Mutations in a nanobody against a class I SAM-dependent methyltransferase

Target sequence: MSRWQELTGGTSGQGYAARFAALARSGKDVHGEARFCAALVPAGAQVLDAGCGTGRVMIRLAELGYECVGVDLDASMLAEAQRQAPGLPWFQADLTEFEPSSLGLAADFDLVVAAGNVFPLLAAGTEATVVKRLATALRPGGLMVAGFGLDEAHLPVPPGITLPEYDECCAAAGLALVDRFATWDAVPYDGGGYAVSVHRR

Starting nanobody, numbered sequentially along the chain: DVQLVESGGGVVQPGGSLRLSCVASGYTFRINLMGWYRQAPGKEREKVAHILGASIPNYADSAKGRFTISRDESKNTVYLQMNSLRPEDTAAYYCRALSFSLGLDYWGQGTLVTVSS

Every structure here is computed, and every effect comes from comparing modelled interfaces, not from measurement.

Design 1. How would p.Phe100Ile change the nanobody's engagement with the target? Phe100, in CDR3, rests against the target's strand residues Gly141, Leu143, Val178 and Arg200. Prediction: It weakens engagement greatly, so the starting design remains the baseline. No reliable binding pose emerges. Isoleucine is hydrophobic too, but probably cannot cover this patch as a flat ring does.

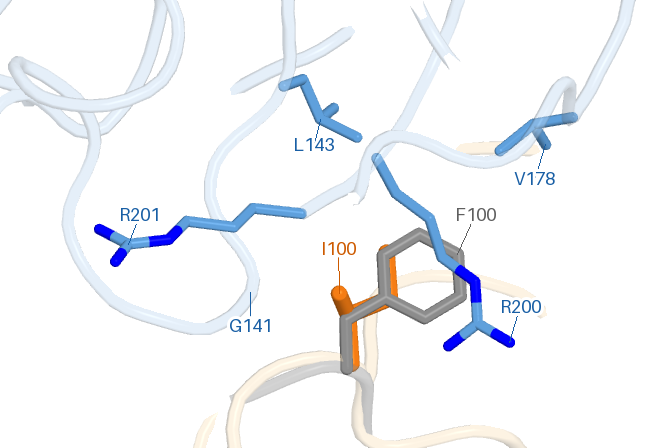
The p.Phe100Ile variant overlaid on the baseline pose near target Gly141, Leu143, Val178 and Arg200, with the old side chain gray, the new one orange and target residues blue. The close-ups each come from a single predicted structure, whose polar contacts are dashed; a bond that most other predictions lack is treated as absent in the text.

Design 2. Is the p.Leu52Ile variant a weaker or stronger partner for the target? Leu52, in CDR2, nestles against the target's Leu40, Val178 and Val198. Prediction: Much weaker, it appears, and the baseline stands. The model cannot place this variant with confidence. The two side chains are the same size, which suggests that shape matters here: isoleucine branches closer to the backbone.

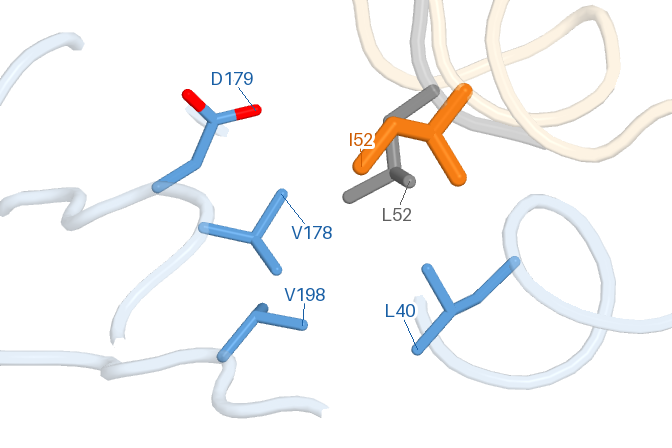
The p.Leu52Ile variant overlaid on the baseline pose near target Leu40, Val178 and Val198.

Design 3. What does p.Arg30Tyr do to the interaction? Arg30, in CDR1, lies against Pro42 in a target loop. Prediction: It tightens the interaction, and this design becomes the baseline. Tyr30 touches the same proline, so the contacts alone do not explain the gain. Aromatic rings often stack well on proline, which may help.

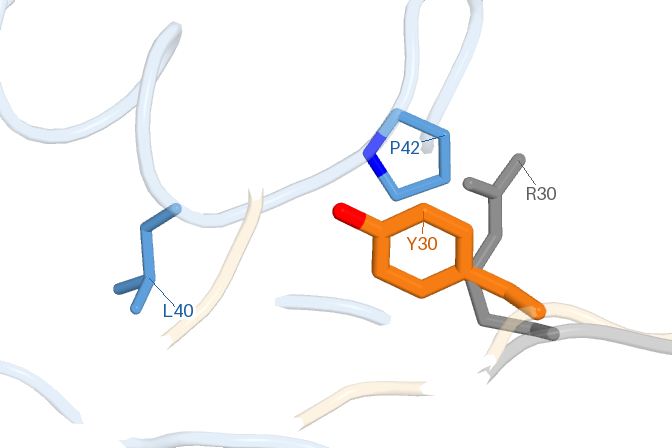
The p.Arg30Tyr mutation beside target Leu40 and Pro42.

Design 4. Would dropping p.Gly53Leu from the panel mean missing a better binder? Gly53, in CDR2, just grazes Ala39 and Leu40 of a target helix. Prediction: No, modelled binding declines steeply, and the baseline stays. No dependable pose is found. There may be no room for a side chain so near the helix, or the loop may need glycine's backbone freedom.

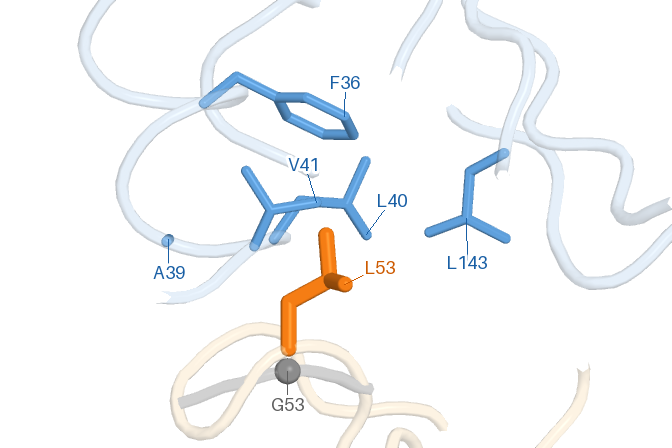
The p.Gly53Leu variant overlaid on the baseline pose near target Phe36, Ala39 and Leu40.

Design 5. How does p.Thr28Ser with p.Leu98Glu look for binding? Neither Thr28 in CDR1 nor Leu98 in CDR3 has a steady contact with the target. Prediction: Promising, with binding expected to improve, and both mutations enter the baseline. Ser28 still has no lasting contact, while Glu98 forms a salt bridge with the target's Arg200. That charge pair is the likelier cause, although neither mutation is tested alone.

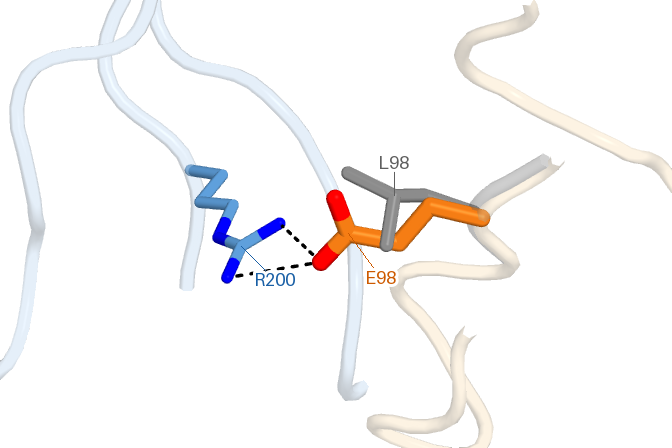
The p.Leu98Glu mutation beside target Arg200.

Design 6. How would p.Leu52Val change engagement? The nanobody's Leu52 sits among the target's Leu40, Val178 and Val198. Prediction: It weakens engagement sharply and is not kept. The nanobody shifts, leaving Val52 only brushing the target's Ala39, Leu40 and Ala186. Valine branches early like isoleucine and is shorter, so it probably cannot fill leucine's place.

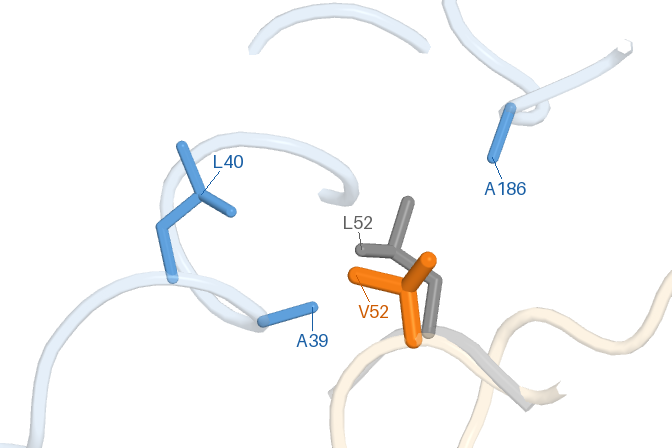
The p.Leu52Val mutation near target Ala39, Leu40 and Ala186, with the old binder overlaid on the new pose.

Design 7. Is a variant with p.Asn58Ser and p.Phe100Leu a weaker or stronger partner? Asn58, in CDR2, lies against the target's Asp179 and hydrogen-bonds to it, while Phe100 covers the patch around the target's Leu143. Prediction: Far weaker, it appears, so neither mutation is kept. The pose becomes uncertain. Serine may be too short to reach the aspartate, and leucine lacks the ring, but their effects cannot be separated.

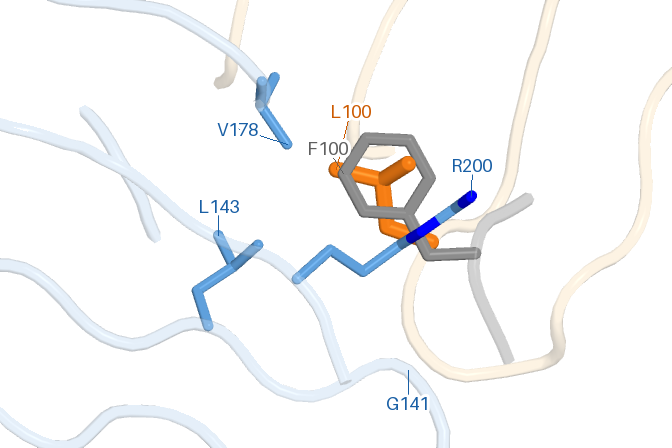
The p.Phe100Leu mutation among target Gly141, Leu143, Val178 and Arg200.

Design 8. What does p.Ser101Thr do to the interaction? Ser101, in CDR3, lightly touches the target's Pro140 and Gly141. Prediction: Nothing notable; the interaction holds, and the baseline keeps serine. Thr101 gains a hydrogen bond to the target's Arg139. Such a bond may add little if it merely replaces bonds to water.

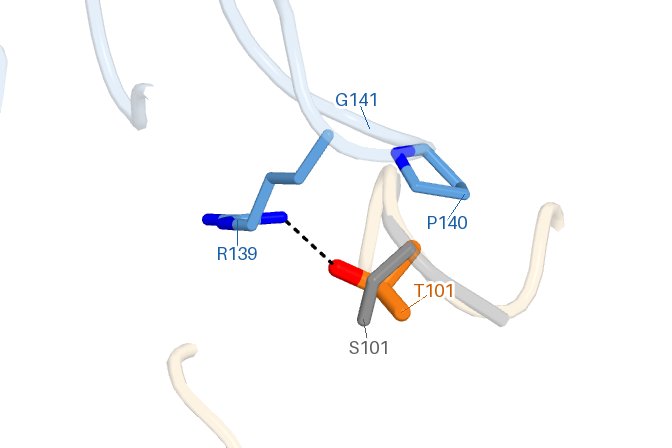
The p.Ser101Thr mutation beside target Arg139, Pro140 and Gly141.

Design 9. Would dropping p.Ile56Lys mean missing a better binder? Ile56, in CDR2, packs against the target's helix residues Phe36, Ala39 and Leu40 and its strand residue Phe181. Prediction: No, computed binding falls a long way, and isoleucine stays. The model finds no convincing pose. These neighbours are all nonpolar, so burying lysine's charge among them is probably costly.

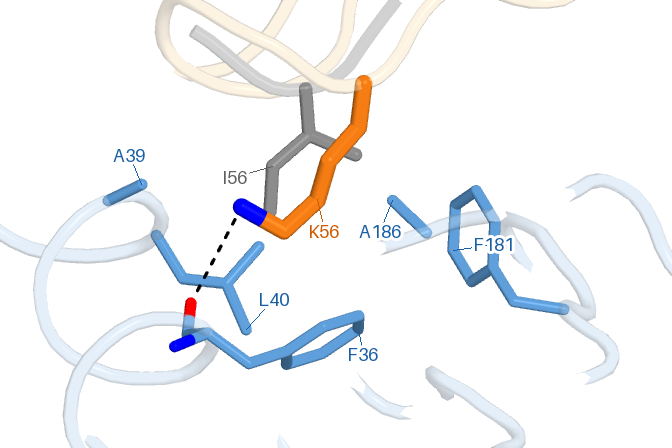
The p.Ile56Lys mutation among target Phe36, Ala39, Leu40 and Phe181.

Design 10. How does p.Leu33Phe with p.Glu98Leu look for binding? Leu33, in CDR1, skims the target's Val178, and Glu98 pairs with its Arg200. Prediction: Poor; modelled binding deteriorates badly, and the baseline is unchanged. Neither new residue holds a steady contact, and the nanobody's Phe100 loses touch with target Val178. The missing salt bridge probably contributes, and the bulkier Phe33 may also disturb nearby packing.

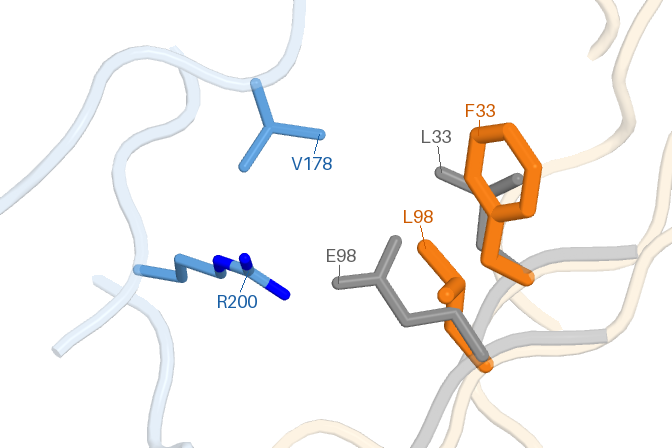
The p.Leu33Phe and p.Glu98Leu mutations near target Val178 and Arg200.

Design 11. How would p.Gly53Val change engagement? The nanobody's Gly53 makes only faint contact with the target's Ala39 and Leu40. Prediction: It weakens engagement severely, and glycine stays. As with leucine, no trustworthy pose results. Even this smaller side chain seems to crowd the helix or strain the loop, so a residue with little contact can still matter.

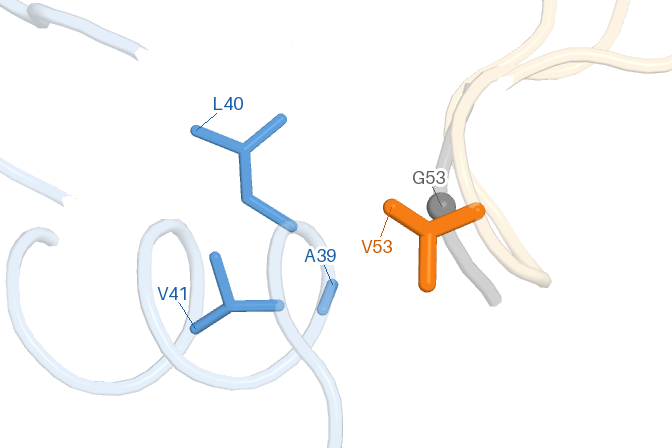
The p.Gly53Val mutation beside target Ala39, Leu40 and Val41.

Design 12. Is the p.Ser55Met variant a weaker or stronger partner? Ser55, in CDR2, has a glancing contact with the target's Ala39. Prediction: Weaker, it appears, so the baseline keeps serine. Met55 packs more fully against that alanine, which does not explain the decline. Perhaps a long, flexible side chain gains too little from so small a surface.

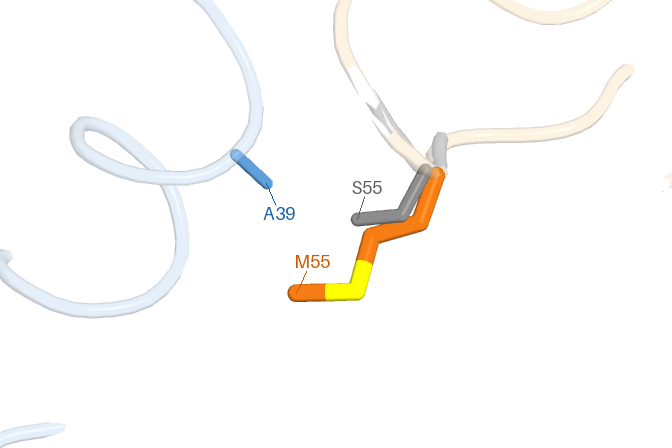
The p.Ser55Met mutation beside target Ala39.

Design 13. What do p.Phe100Leu and p.Ser101Gly together do to the interaction? Phe100 lies on the target's Gly141, Leu143, Val178 and Arg200, and Ser101 grazes its Pro140 and Gly141. Prediction: They loosen it drastically and are set aside. The nanobody has no well-defined pose. Losing the ring is a plausible cause, as in designs 1 and 7, though glycine could also make CDR3 too flexible.

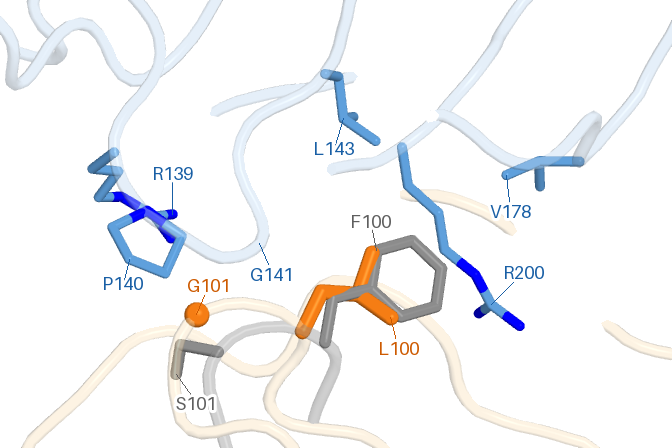
The p.Phe100Leu and p.Ser101Gly mutations near target Pro140, Gly141, Leu143, Val178 and Arg200.

Design 14. Would dropping p.Phe100Glu mean missing a better binder? The nanobody's Phe100 contacts the target's Arg200 as well as its Gly141, Leu143 and Val178. Prediction: No, expected binding drops heavily, and phenylalanine stays. No confident placement is obtained. Glutamate could in principle pair with the arginine, but it removes the ring and brings a charge to an otherwise nonpolar patch, probably a bad trade.

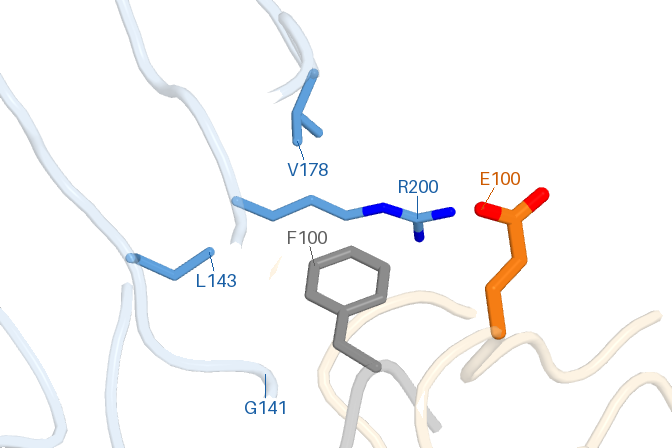
The p.Phe100Glu variant overlaid on the baseline pose near target Gly141, Leu143, Val178 and Arg200.

Design 15. How does p.Leu52Tyr look for binding? The nanobody's Leu52 fits against the target's Leu40, Val178 and Val198. Prediction: Very poor; computed binding deteriorates greatly, and leucine stays. The pose moves, taking Tyr52 to the target's Phe181 and Ala186. The nanobody's Tyr30 and Asn32 gain contacts around target residues 39 to 41. However, its His50 loses a hydrogen bond to target Asp179, and its Ala54 and Ile56 lose their hold on target Ala39. Tyrosine seems too large for a site that suits leucine's shape.

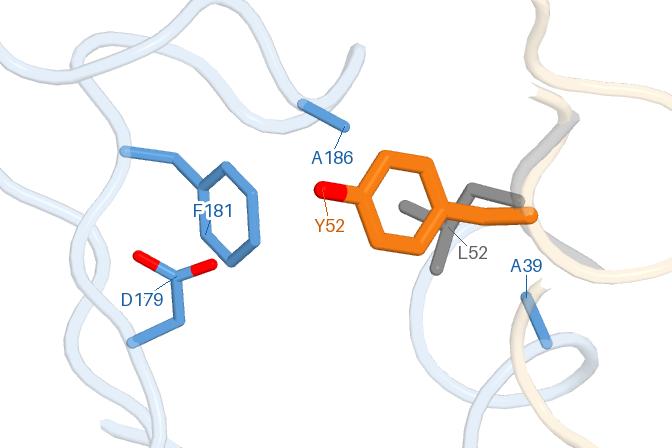
The p.Leu52Tyr mutation near target Ala39, Asp179, Phe181 and Ala186, with the old binder overlaid on the new pose.

Design 16. How would p.Tyr30Arg with p.Glu98Arg change engagement? Tyr30 rests on the target's Pro42, and Glu98 forms a salt bridge with its Arg200. Prediction: The pair weakens engagement and is not carried forward. In a shifted pose, Arg30 hydrogen-bonds to the backbone of target Ala39, while Arg98 contacts target Val178 and forms a salt bridge with target Asp179. Other backbone hydrogen bonds appear, but the nanobody's His50 loses target Asp179, and its Leu52 leaves target Leu40 and Val178. The new polar contacts apparently do not repay these losses.

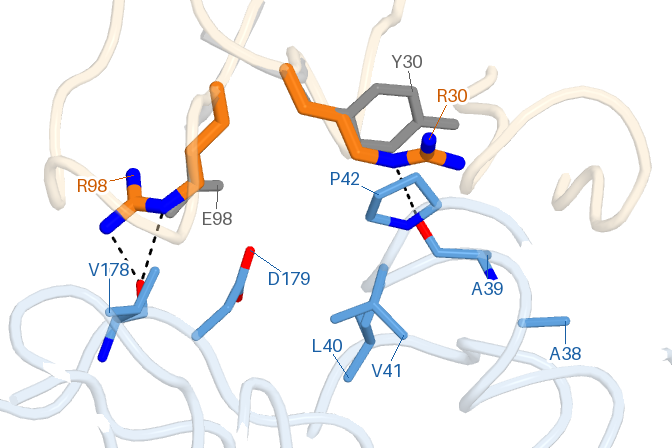
The p.Tyr30Arg and p.Glu98Arg mutations near target Ala39, Pro42, Val178 and Asp179, with the old binder overlaid on the new pose.

Design 17. Is the p.Phe100Tyr variant a weaker or stronger partner? The nanobody's Phe100 spans the target's Gly141, Leu143, Val178 and Arg200. Prediction: Weaker, it appears, and the baseline stands. Tyr100 touches the same residues, so the contacts do not account for the loss. The ring probably preserves the pose, while the added hydroxyl may fit poorly.

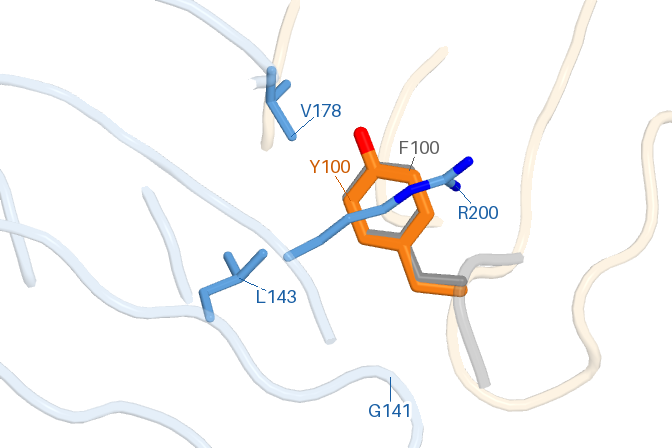
The p.Phe100Tyr mutation among target Gly141, Leu143, Val178 and Arg200.

Design 18. What do p.Glu98Leu and p.Phe100Trp together do to the interaction? Glu98 pairs with the target's Arg200, and Phe100 packs against that arginine and the target's Gly141, Leu143 and Val178. Prediction: They loosen it considerably, and neither is kept. Trp100 retains phenylalanine's partners, but Leu98 has no steady contact. The lost salt bridge, an oversized ring or both could be responsible.

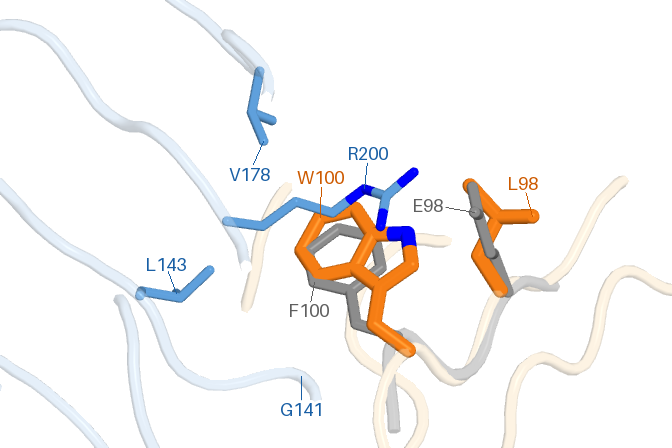
The p.Glu98Leu and p.Phe100Trp mutations near target Gly141, Leu143, Val178 and Arg200.

The best overall is design 5, carrying p.Thr28Ser, p.Arg30Tyr and p.Leu98Glu. It is predicted to bind far better than the starting nanobody, with a confidently modelled interface.

Final sequence: DVQLVESGGGVVQPGGSLRLSCVASGYSFYINLMGWYRQAPGKEREKVAHILGASIPNYADSAKGRFTISRDESKNTVYLQMNSLRPEDTAAYYCRAESFSLGLDYWGQGTLVTVSS

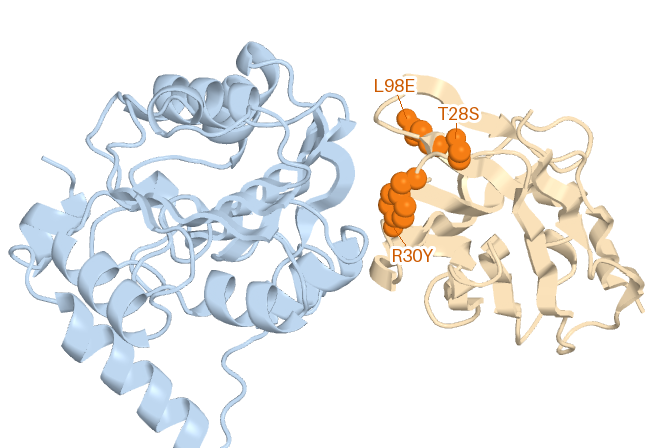
The whole final complex, with the target pale blue, the nanobody pale orange and the side chains that differ from the start as orange spheres.

For this target, the predictions favor closely fitting hydrophobic side chains on the nanobody: leucine at 52 against target Leu40, Val178 and Val198, isoleucine at 56 between the target's helix and Phe181, and phenylalanine at 100 over target Gly141, Leu143, Val178 and Arg200. They also favor glycine at 53, tyrosine at 30 against target Pro42 and, less directly, glutamate at 98 opposite target Arg200. The nanobody's His50 and Asn58 hydrogen-bond to target Asp179, and its Ala54 makes a backbone hydrogen bond with target Ala39, though none is tested alone. Serine and threonine do about equally well at 101.

The predictions argue against changing the size or branching at 52, adding a side chain at 53, placing methionine at 55, putting charge at 56 or 100, and removing or enlarging the ring at 100. They also discourage trading the established pose for extra contacts.